Designing a minibinder against a Methanoculleus methyltransferase

Binding beside a β-strand poses a chemical problem: backbone polar groups that leave water need new hydrogen-bond partners, while the side chains around them must fit a surface that mixes hydrophobic, aromatic and charged residues. Here that surface belongs to a type 12 methyltransferase from Methanoculleus, and the binder has 66 residues.

Target: MDTTEKERLYGSYTSTFLGRIHHGGADEFPIYHKYFRRNYLMHLPVQKDARILDLGCGMGHFLNFLEKEGYRNYLGIDLSPENIHFCREHGYTVRMSDIFSFLEETTELFDAIVMNDVLEHFEKQEVIRFLDLAYQKLTSNGKLILKVPNAANPLLASTIRYIDFTHELSFTEVSLSQVLKKCFV

Starting binder: MEKEIILIFAPYPSEHGLKIEVAAVVDDDDDDDEEVEEVEVEEGGVTIAFIKKNGKPVAIIIRVKD

Predicted structure:
């Protein structure tokens, strides 16, 4: 899927269909705040002035969570003009950009990079490219946090292979299979 | 120096009723049910931990020492 096709699909998706089901504007922020506190807060940097990047921030559910937890040094990235407009109306700091373009162009490092519900839409080569770009934009103790529907073998396997290649580990096929089997137990 | 890659797959609030999921989240706010299983892989200081809540896998943490 090229960038123009992605803009067409994701640019209108929230306003027409999914926005009614998963996001009713600000009314749903408290529900998602509880979910993010339960599942994400323990992974965020301890210091509240940490620099946090939210890739594909949508209508700002995670940005609202960040602000409610005292993290104000964030940036949300989304390709949808409607999502960017909505976030700005709520006072969130956001920028309209393609994820790959932003990561390739930025010179900033981030203490946390978060990407929710986007990775499973990437082609396999895009997953590797994304992991390489995002990992290089982390600070020394930085965290890359990815929400996916489940730990499907292709996404987990691609992540492990990326780590194996970039750090010259010697994963055998047996060791990789054992790690992947843990996903299903 | 240690970077982490964290895969989160805990389900969002219920598609059938957001109010039901809100009640469950509120009840678990201070709940420390999380069980962590860690697998030490070979070279390079990479660890992989599996996180379960209420017996369900909800996250995988990959820690990489640089």

All structures here are computed, and every verdict rests on a predicted interface, with no affinity measured.

The binder's first strand begins paired with the target's Gly142 to Val148 segment, and the loop after it reaches a helix bearing the target's Tyr32 and Tyr35. Each mutant is built on, and compared with, the best design so far, called the template. Mutations always refer to the binder.

1. What does Gly17→Ser + Ala23→Leu do, given that neither loop residue has a lasting contact with the target? Prediction: the modelled interface deteriorates sharply. The new residues make no lasting contact either, but the binder shifts and its Ile5 leaves the target's Tyr135, Thr159 and Ile163. An indirect effect on loop shape is possible, though the contacts reveal no cause.

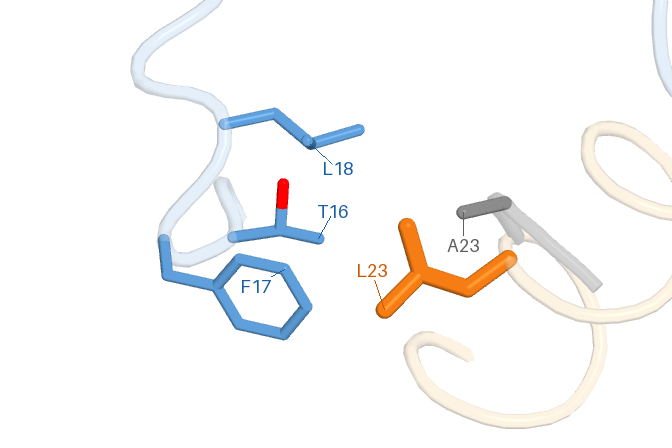
Ala23→Leu near target Thr16, Phe17 and Leu18, with the old binder laid onto the new pose; in close-ups the old side chain is gray, the new one orange and target residues blue. Throughout, dashed lines are the polar contacts of just the one model drawn; some don't hold up in repeat predictions, and the text doesn't count them.

2. Binder Glu4 forms backbone hydrogen bonds with target Gly142 and Leu144 and a salt bridge with Lys143, while binder Lys52 grazes target Val185. How does Glu4→Asp + Lys52→Asp fare? Prediction: the pair is computed to be highly unfavorable, and the binder can no longer be placed reliably. Aspartate keeps glutamate's charge but suits strands poorly, which may disturb the pairing; the charge reversal at 52 could also be responsible.

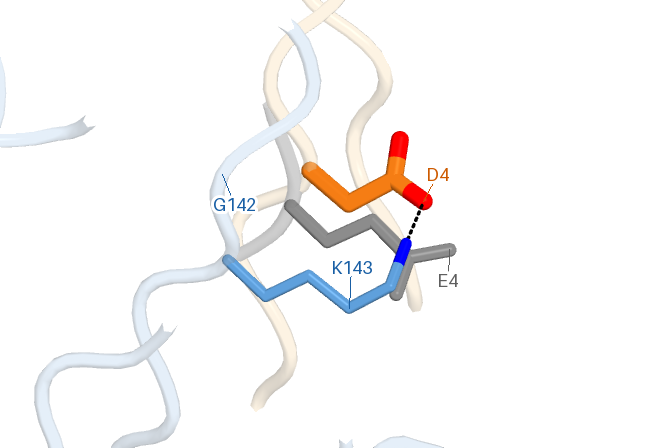
Glu4→Asp beside target Gly142 and Lys143.

3. Binder Lys3 lies against target Tyr135, Leu138 and Ser140, hydrogen-bonding to the Tyr135 backbone, and binder Phe50 rests on target Lys182 and Cys183. What follows from Lys3→Arg + Phe50→Met? Prediction: affinity is expected to stay about level, so the template stands. Arg3 still meets Tyr135 and Leu138 but bonds to the target's Thr139 backbone, while Met50 only brushes target Ile160 and Ile163. Either long, basic side chain seems able to serve at position 3.

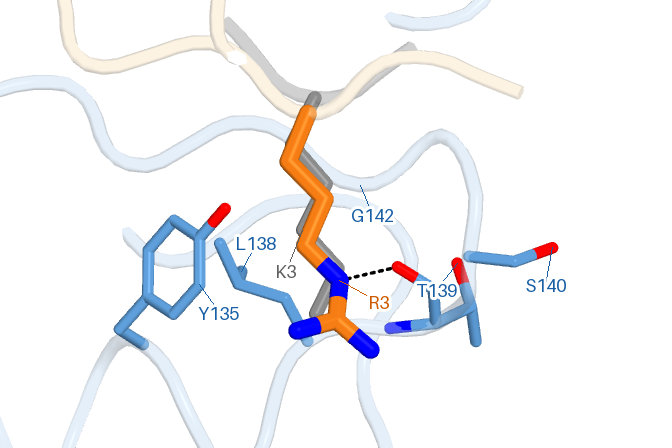
Lys3→Arg among target Tyr135, Leu138, Thr139 and Ser140.

4. What about Glu4→Thr + Val25→Asp, which changes the salt-bridge partner of target Lys143 and a loop residue clear of the target? Prediction: the modelled interface improves, and this mutant becomes the template. Thr4 keeps the backbone bonds without the salt bridge, and Asp25 makes no steady contact. Binder Ile6 now reaches Lys143, and binder Ile48 meets target Phe171. Threonine's preference for strands may help, although neither mutation is tested alone.

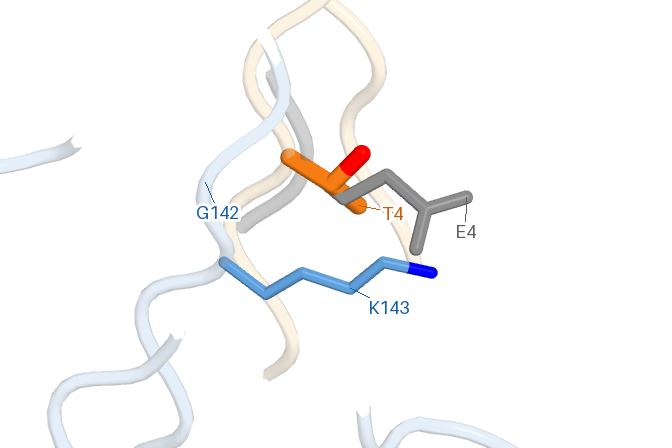
Glu4→Thr beside target Gly142 and Lys143.

5. Binder Ile8 sits against target Tyr40 and Lys147 and pairs with the backbone of Leu146 and Val148; binder Asp25 has no regular partner. How does the template respond to Ile8→Glu + Asp25→Glu? Prediction: the modelled interface deteriorates severely, leaving no trustworthy binding arrangement. Despite the nearby lysine, position 8 is probably too enclosed for a carboxylate, which is costly to strip of water. A contribution from Glu25 cannot be excluded.

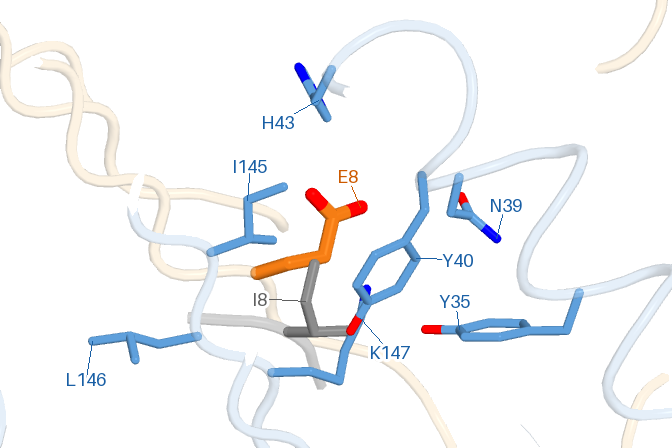
Ile8→Glu near target Tyr40, Ile145 and Lys147.

6. Neither Gly45, in a binder loop, nor Ala59, in its fourth strand, keeps contact with the target. What comes of Gly45→Asn + Ala59→Lys? Prediction: affinity is predicted to increase, and both mutations enter the template. Lys59 lies along target Asn39 and His43, hydrogen-bonding to the former's backbone and to the latter. Asn45 stays clear, and the binder shifts, taking its Leu7 off target Leu156. Lysine's reach to the helix is a plausible but unproven source of the gain.

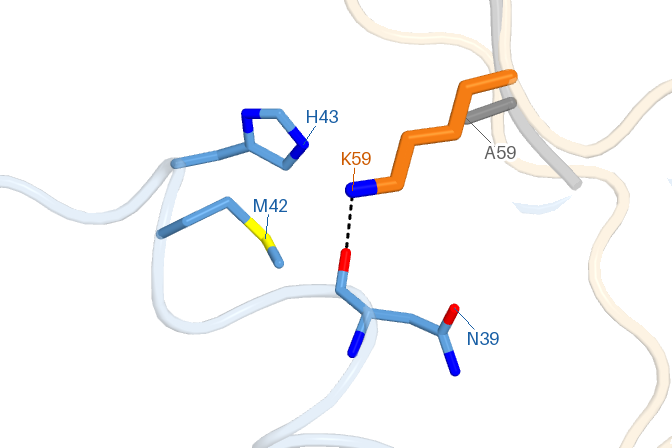
Ala59→Lys facing target Asn39, Met42 and His43.

7. Binder Thr4 now leans on target Lys143 as well as pairing through its backbone, and binder Ile5 touches target Leu144. What is the effect of Thr4→Tyr + Ile5→Tyr? Prediction: the change is computed to be strongly unfavorable, with no dependable placement of the binder. Tyrosine generally suits strands, so bulk is the likelier problem: one or both rings may crowd the target and prevent pairing.

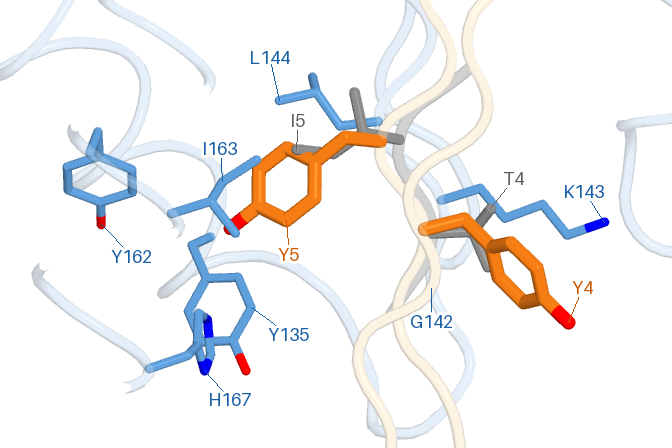
Thr4→Tyr + Ile5→Tyr near target Tyr135, Lys143, Leu144 and Ile163.

8. In this template, binder Ile8 contacts target Asn39, Tyr40, Ile145 and Lys147, and binder Val64 just reaches target Tyr135. Where does Ile8→Leu + Val64→Ile lead? Prediction: the modelled interface is essentially as good as before, and the template is kept. In a shifted arrangement, Leu8 retains Tyr40, Lys147 and the backbone pairing, while Ile64 settles against target Tyr135 and His167. Compared with the glutamate mutant, this suggests that hydrophobic character at 8 matters more than exact branching.

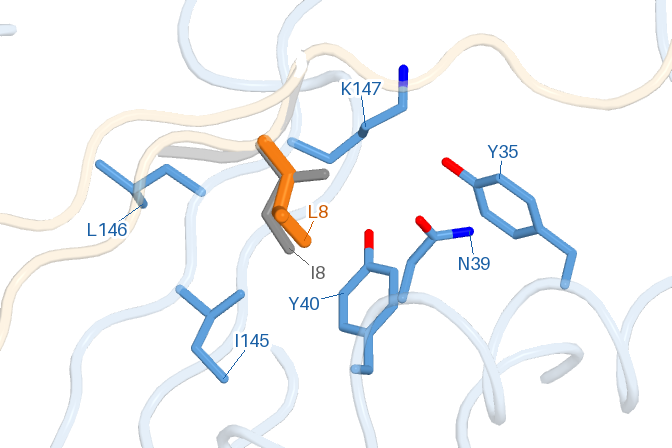
Ile8→Leu near target Asn39, Tyr40, Ile145 and Lys147.

9. Binder Met1 rests on target Ser140, and binder Lys59 hydrogen-bonds to target Asn39 and His43. How does Met1→His + Lys59→Leu compare? Prediction: there is no appreciable change in predicted affinity, and neither mutation is adopted. His1 adds a hydrogen bond to Ser140, while Leu59 keeps only nonpolar contact with His43. Either the lysine's hydrogen bonds are dispensable or the histidine compensates for them.

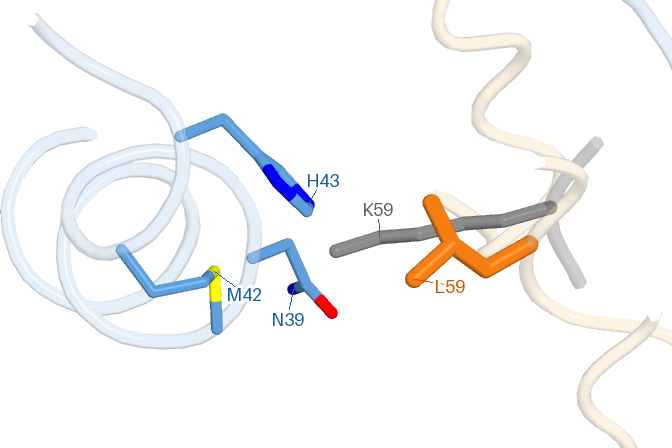
Lys59→Leu facing target Asn39, Met42 and His43.

10. What happens with Asn45→Ser + Lys59→Ile, which replaces a residue away from the target and the same lysine at target Asn39 and His43? Prediction: computed affinity decreases steeply. Ile59 only skims His43, Ser45 finds no partner, and the binder moves, its Ile6 losing target Lys143. Isoleucine branches close to the backbone and may lack the reach that lysine and leucine share, although the serine could also matter.

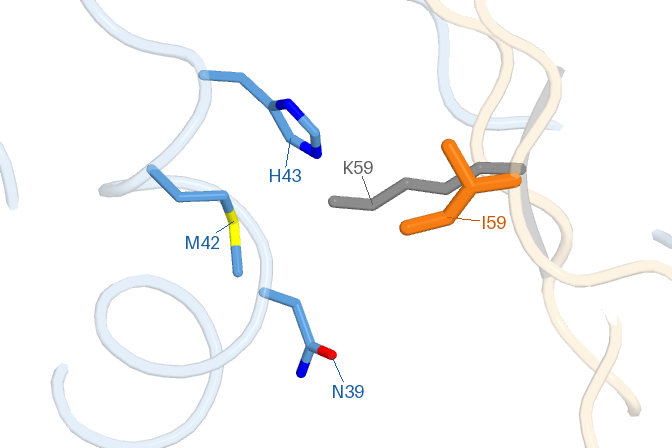
Lys59→Ile facing target Asn39, Met42 and His43.

11. Binder Thr4 pairs with the target strand beside Lys143, whereas binder Ile62 has no steady contact. What does Thr4→Ile + Ile62→Lys bring? Prediction: the pair is computed to be unfavorable. Ile4 preserves threonine's contacts, and Lys62 meets target Leu180 and Phe184, bonding to the Leu180 backbone. However, the binder shifts: its Ile8, Ala10 and Tyr12 lose contact or bonding with target Ile145, Tyr35 and Tyr32, respectively. Those losses may outweigh the additions.

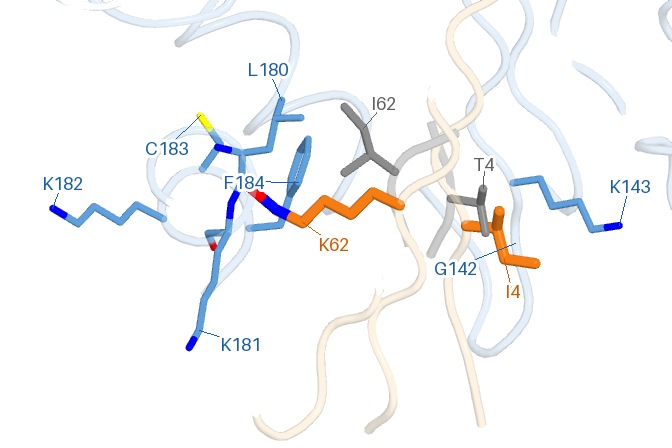
Thr4→Ile + Ile62→Lys with target Gly142, Lys143, Leu180 and Phe184.

12. The backbone of binder Ala10 hydrogen-bonds to target Tyr35, and binder Pro57 stands apart from the target. How does Ala10→Val + Pro57→Tyr turn out? Prediction: the modelled interface deteriorates. Val10 touches target Lys147 and pairs with Val148 and Asn150, and Tyr57 finds target Ile160. Yet the bond to Tyr35 disappears, and binder Tyr12 leaves both Tyr32 and Tyr35. Longer strand pairing apparently does not repay the lost aromatic contacts.

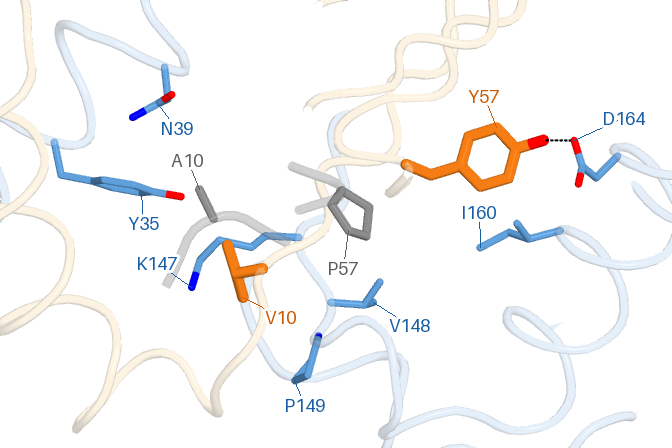
Ala10→Val + Pro57→Tyr with target Tyr35, Lys147, Val148 and Ile160.

13. Binder Phe9 lies on target Val148 and Asn150, while Pro57 remains free of the target. What results from Phe9→Tyr + Pro57→His? Prediction: predicted affinity decreases. Tyr9 keeps only Val148, and His57 makes no lasting contact. The binder shifts, and again its Ala10 and Tyr12 give up their hold on the target's helical tyrosines. This mutant and the previous one both remove Pro57, so losing its backbone constraint may matter as much as the added hydroxyl.

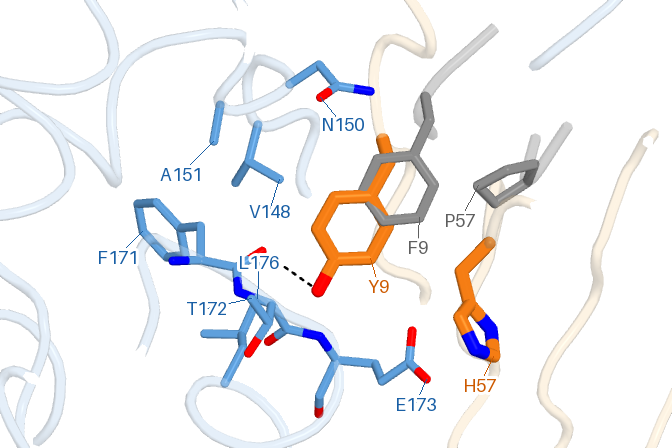
Phe9→Tyr + Pro57→His with target Val148, Asn150 and Phe171.

14. Binder Ile6 contacts target His43, Lys143 and Ile145, and binder Leu7 contacts target Leu146. What is the outcome of Ile6→Val + Leu7→Asp? Prediction: the modelled interface deteriorates greatly. Val6 keeps its backbone pairing but loses Lys143, and Asp7 trades Leu146 for a hydrogen bond to target Asn153. As the binder shifts, its Lys59 releases target Asn39. A charge facing a hydrophobic patch is the likelier culprit, though the smaller valine may add to the cost.

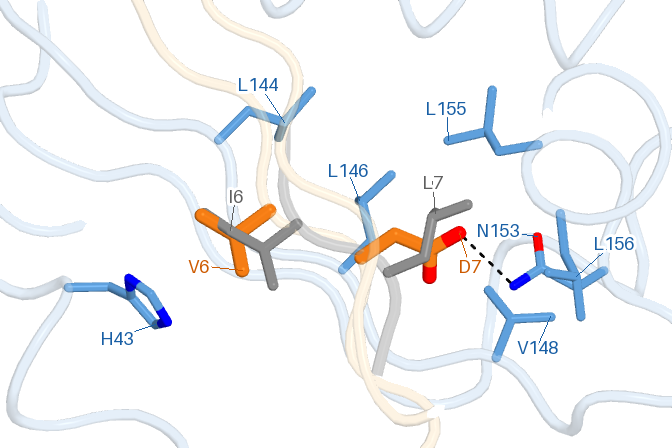
Ile6→Val + Leu7→Asp near target His43, Leu146, Asn153 and Leu156.

15. Binder Ile8 engages target Tyr40 and its neighbors while pairing with Leu146 and Val148; binder His16 has no steady partner. What does Ile8→Pro + His16→Asn do? Prediction: the mutant is computed to be very unfavorable, and its position on the target becomes uncertain. Proline has no backbone NH to donate and bends strands, so it probably breaks the pairing, although Asn16 is not assessed separately.

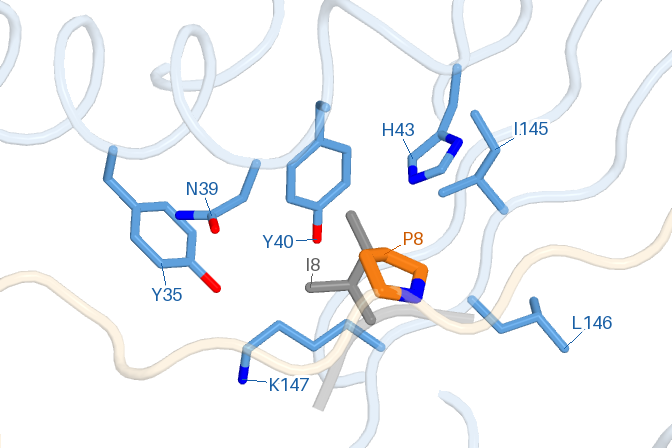
Ile8→Pro near target Tyr40, Leu146 and Lys147.

The best design is therefore mutant 6, carrying Glu4→Thr + Val25→Asp + Gly45→Asn + Ala59→Lys. Its interface is modelled with confidence and is predicted to be far better than the starting one.

Final binder: MEKTIILIFAPYPSEHGLKIEVAADVDDDDDDDEEVEEVEVEEGNVTIAFIKKNGKPVKIIIRVKD

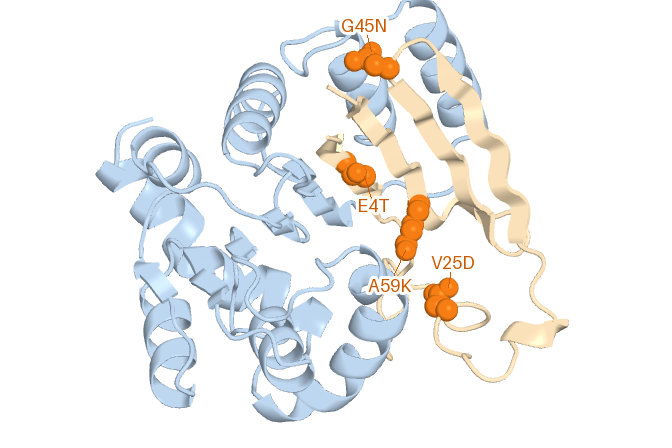
The final complex, with the target pale blue, the binder pale orange and side chains that differ from the start shown as orange spheres.

The predictions favor a binder strand whose positions 4, 6 and 8 pair with the target's Gly142 to Val148 backbone. They favor threonine at 4, with no need for a salt bridge, aliphatic side chains at 5 to 8, and lysine or arginine at 3, beside target Tyr135. In the following loop, the preferred arrangement keeps binder Phe9 on target Val148, Ala10 bonded to Tyr35, and Tyr12 against Tyr32 and Tyr35 while hydrogen-bonding to Asp117. Binder position 59 appears to need enough reach for target His43, which lysine or leucine provides.

Since every mutation is tested in a pair, the cautions are inferences. The predictions argue against aspartate at 4 or 7, glutamate or proline at 8, tyrosines at 4 and 5 together, isoleucine at 59, replacing Pro57, and gaining peripheral contacts at the expense of the target's helical tyrosines.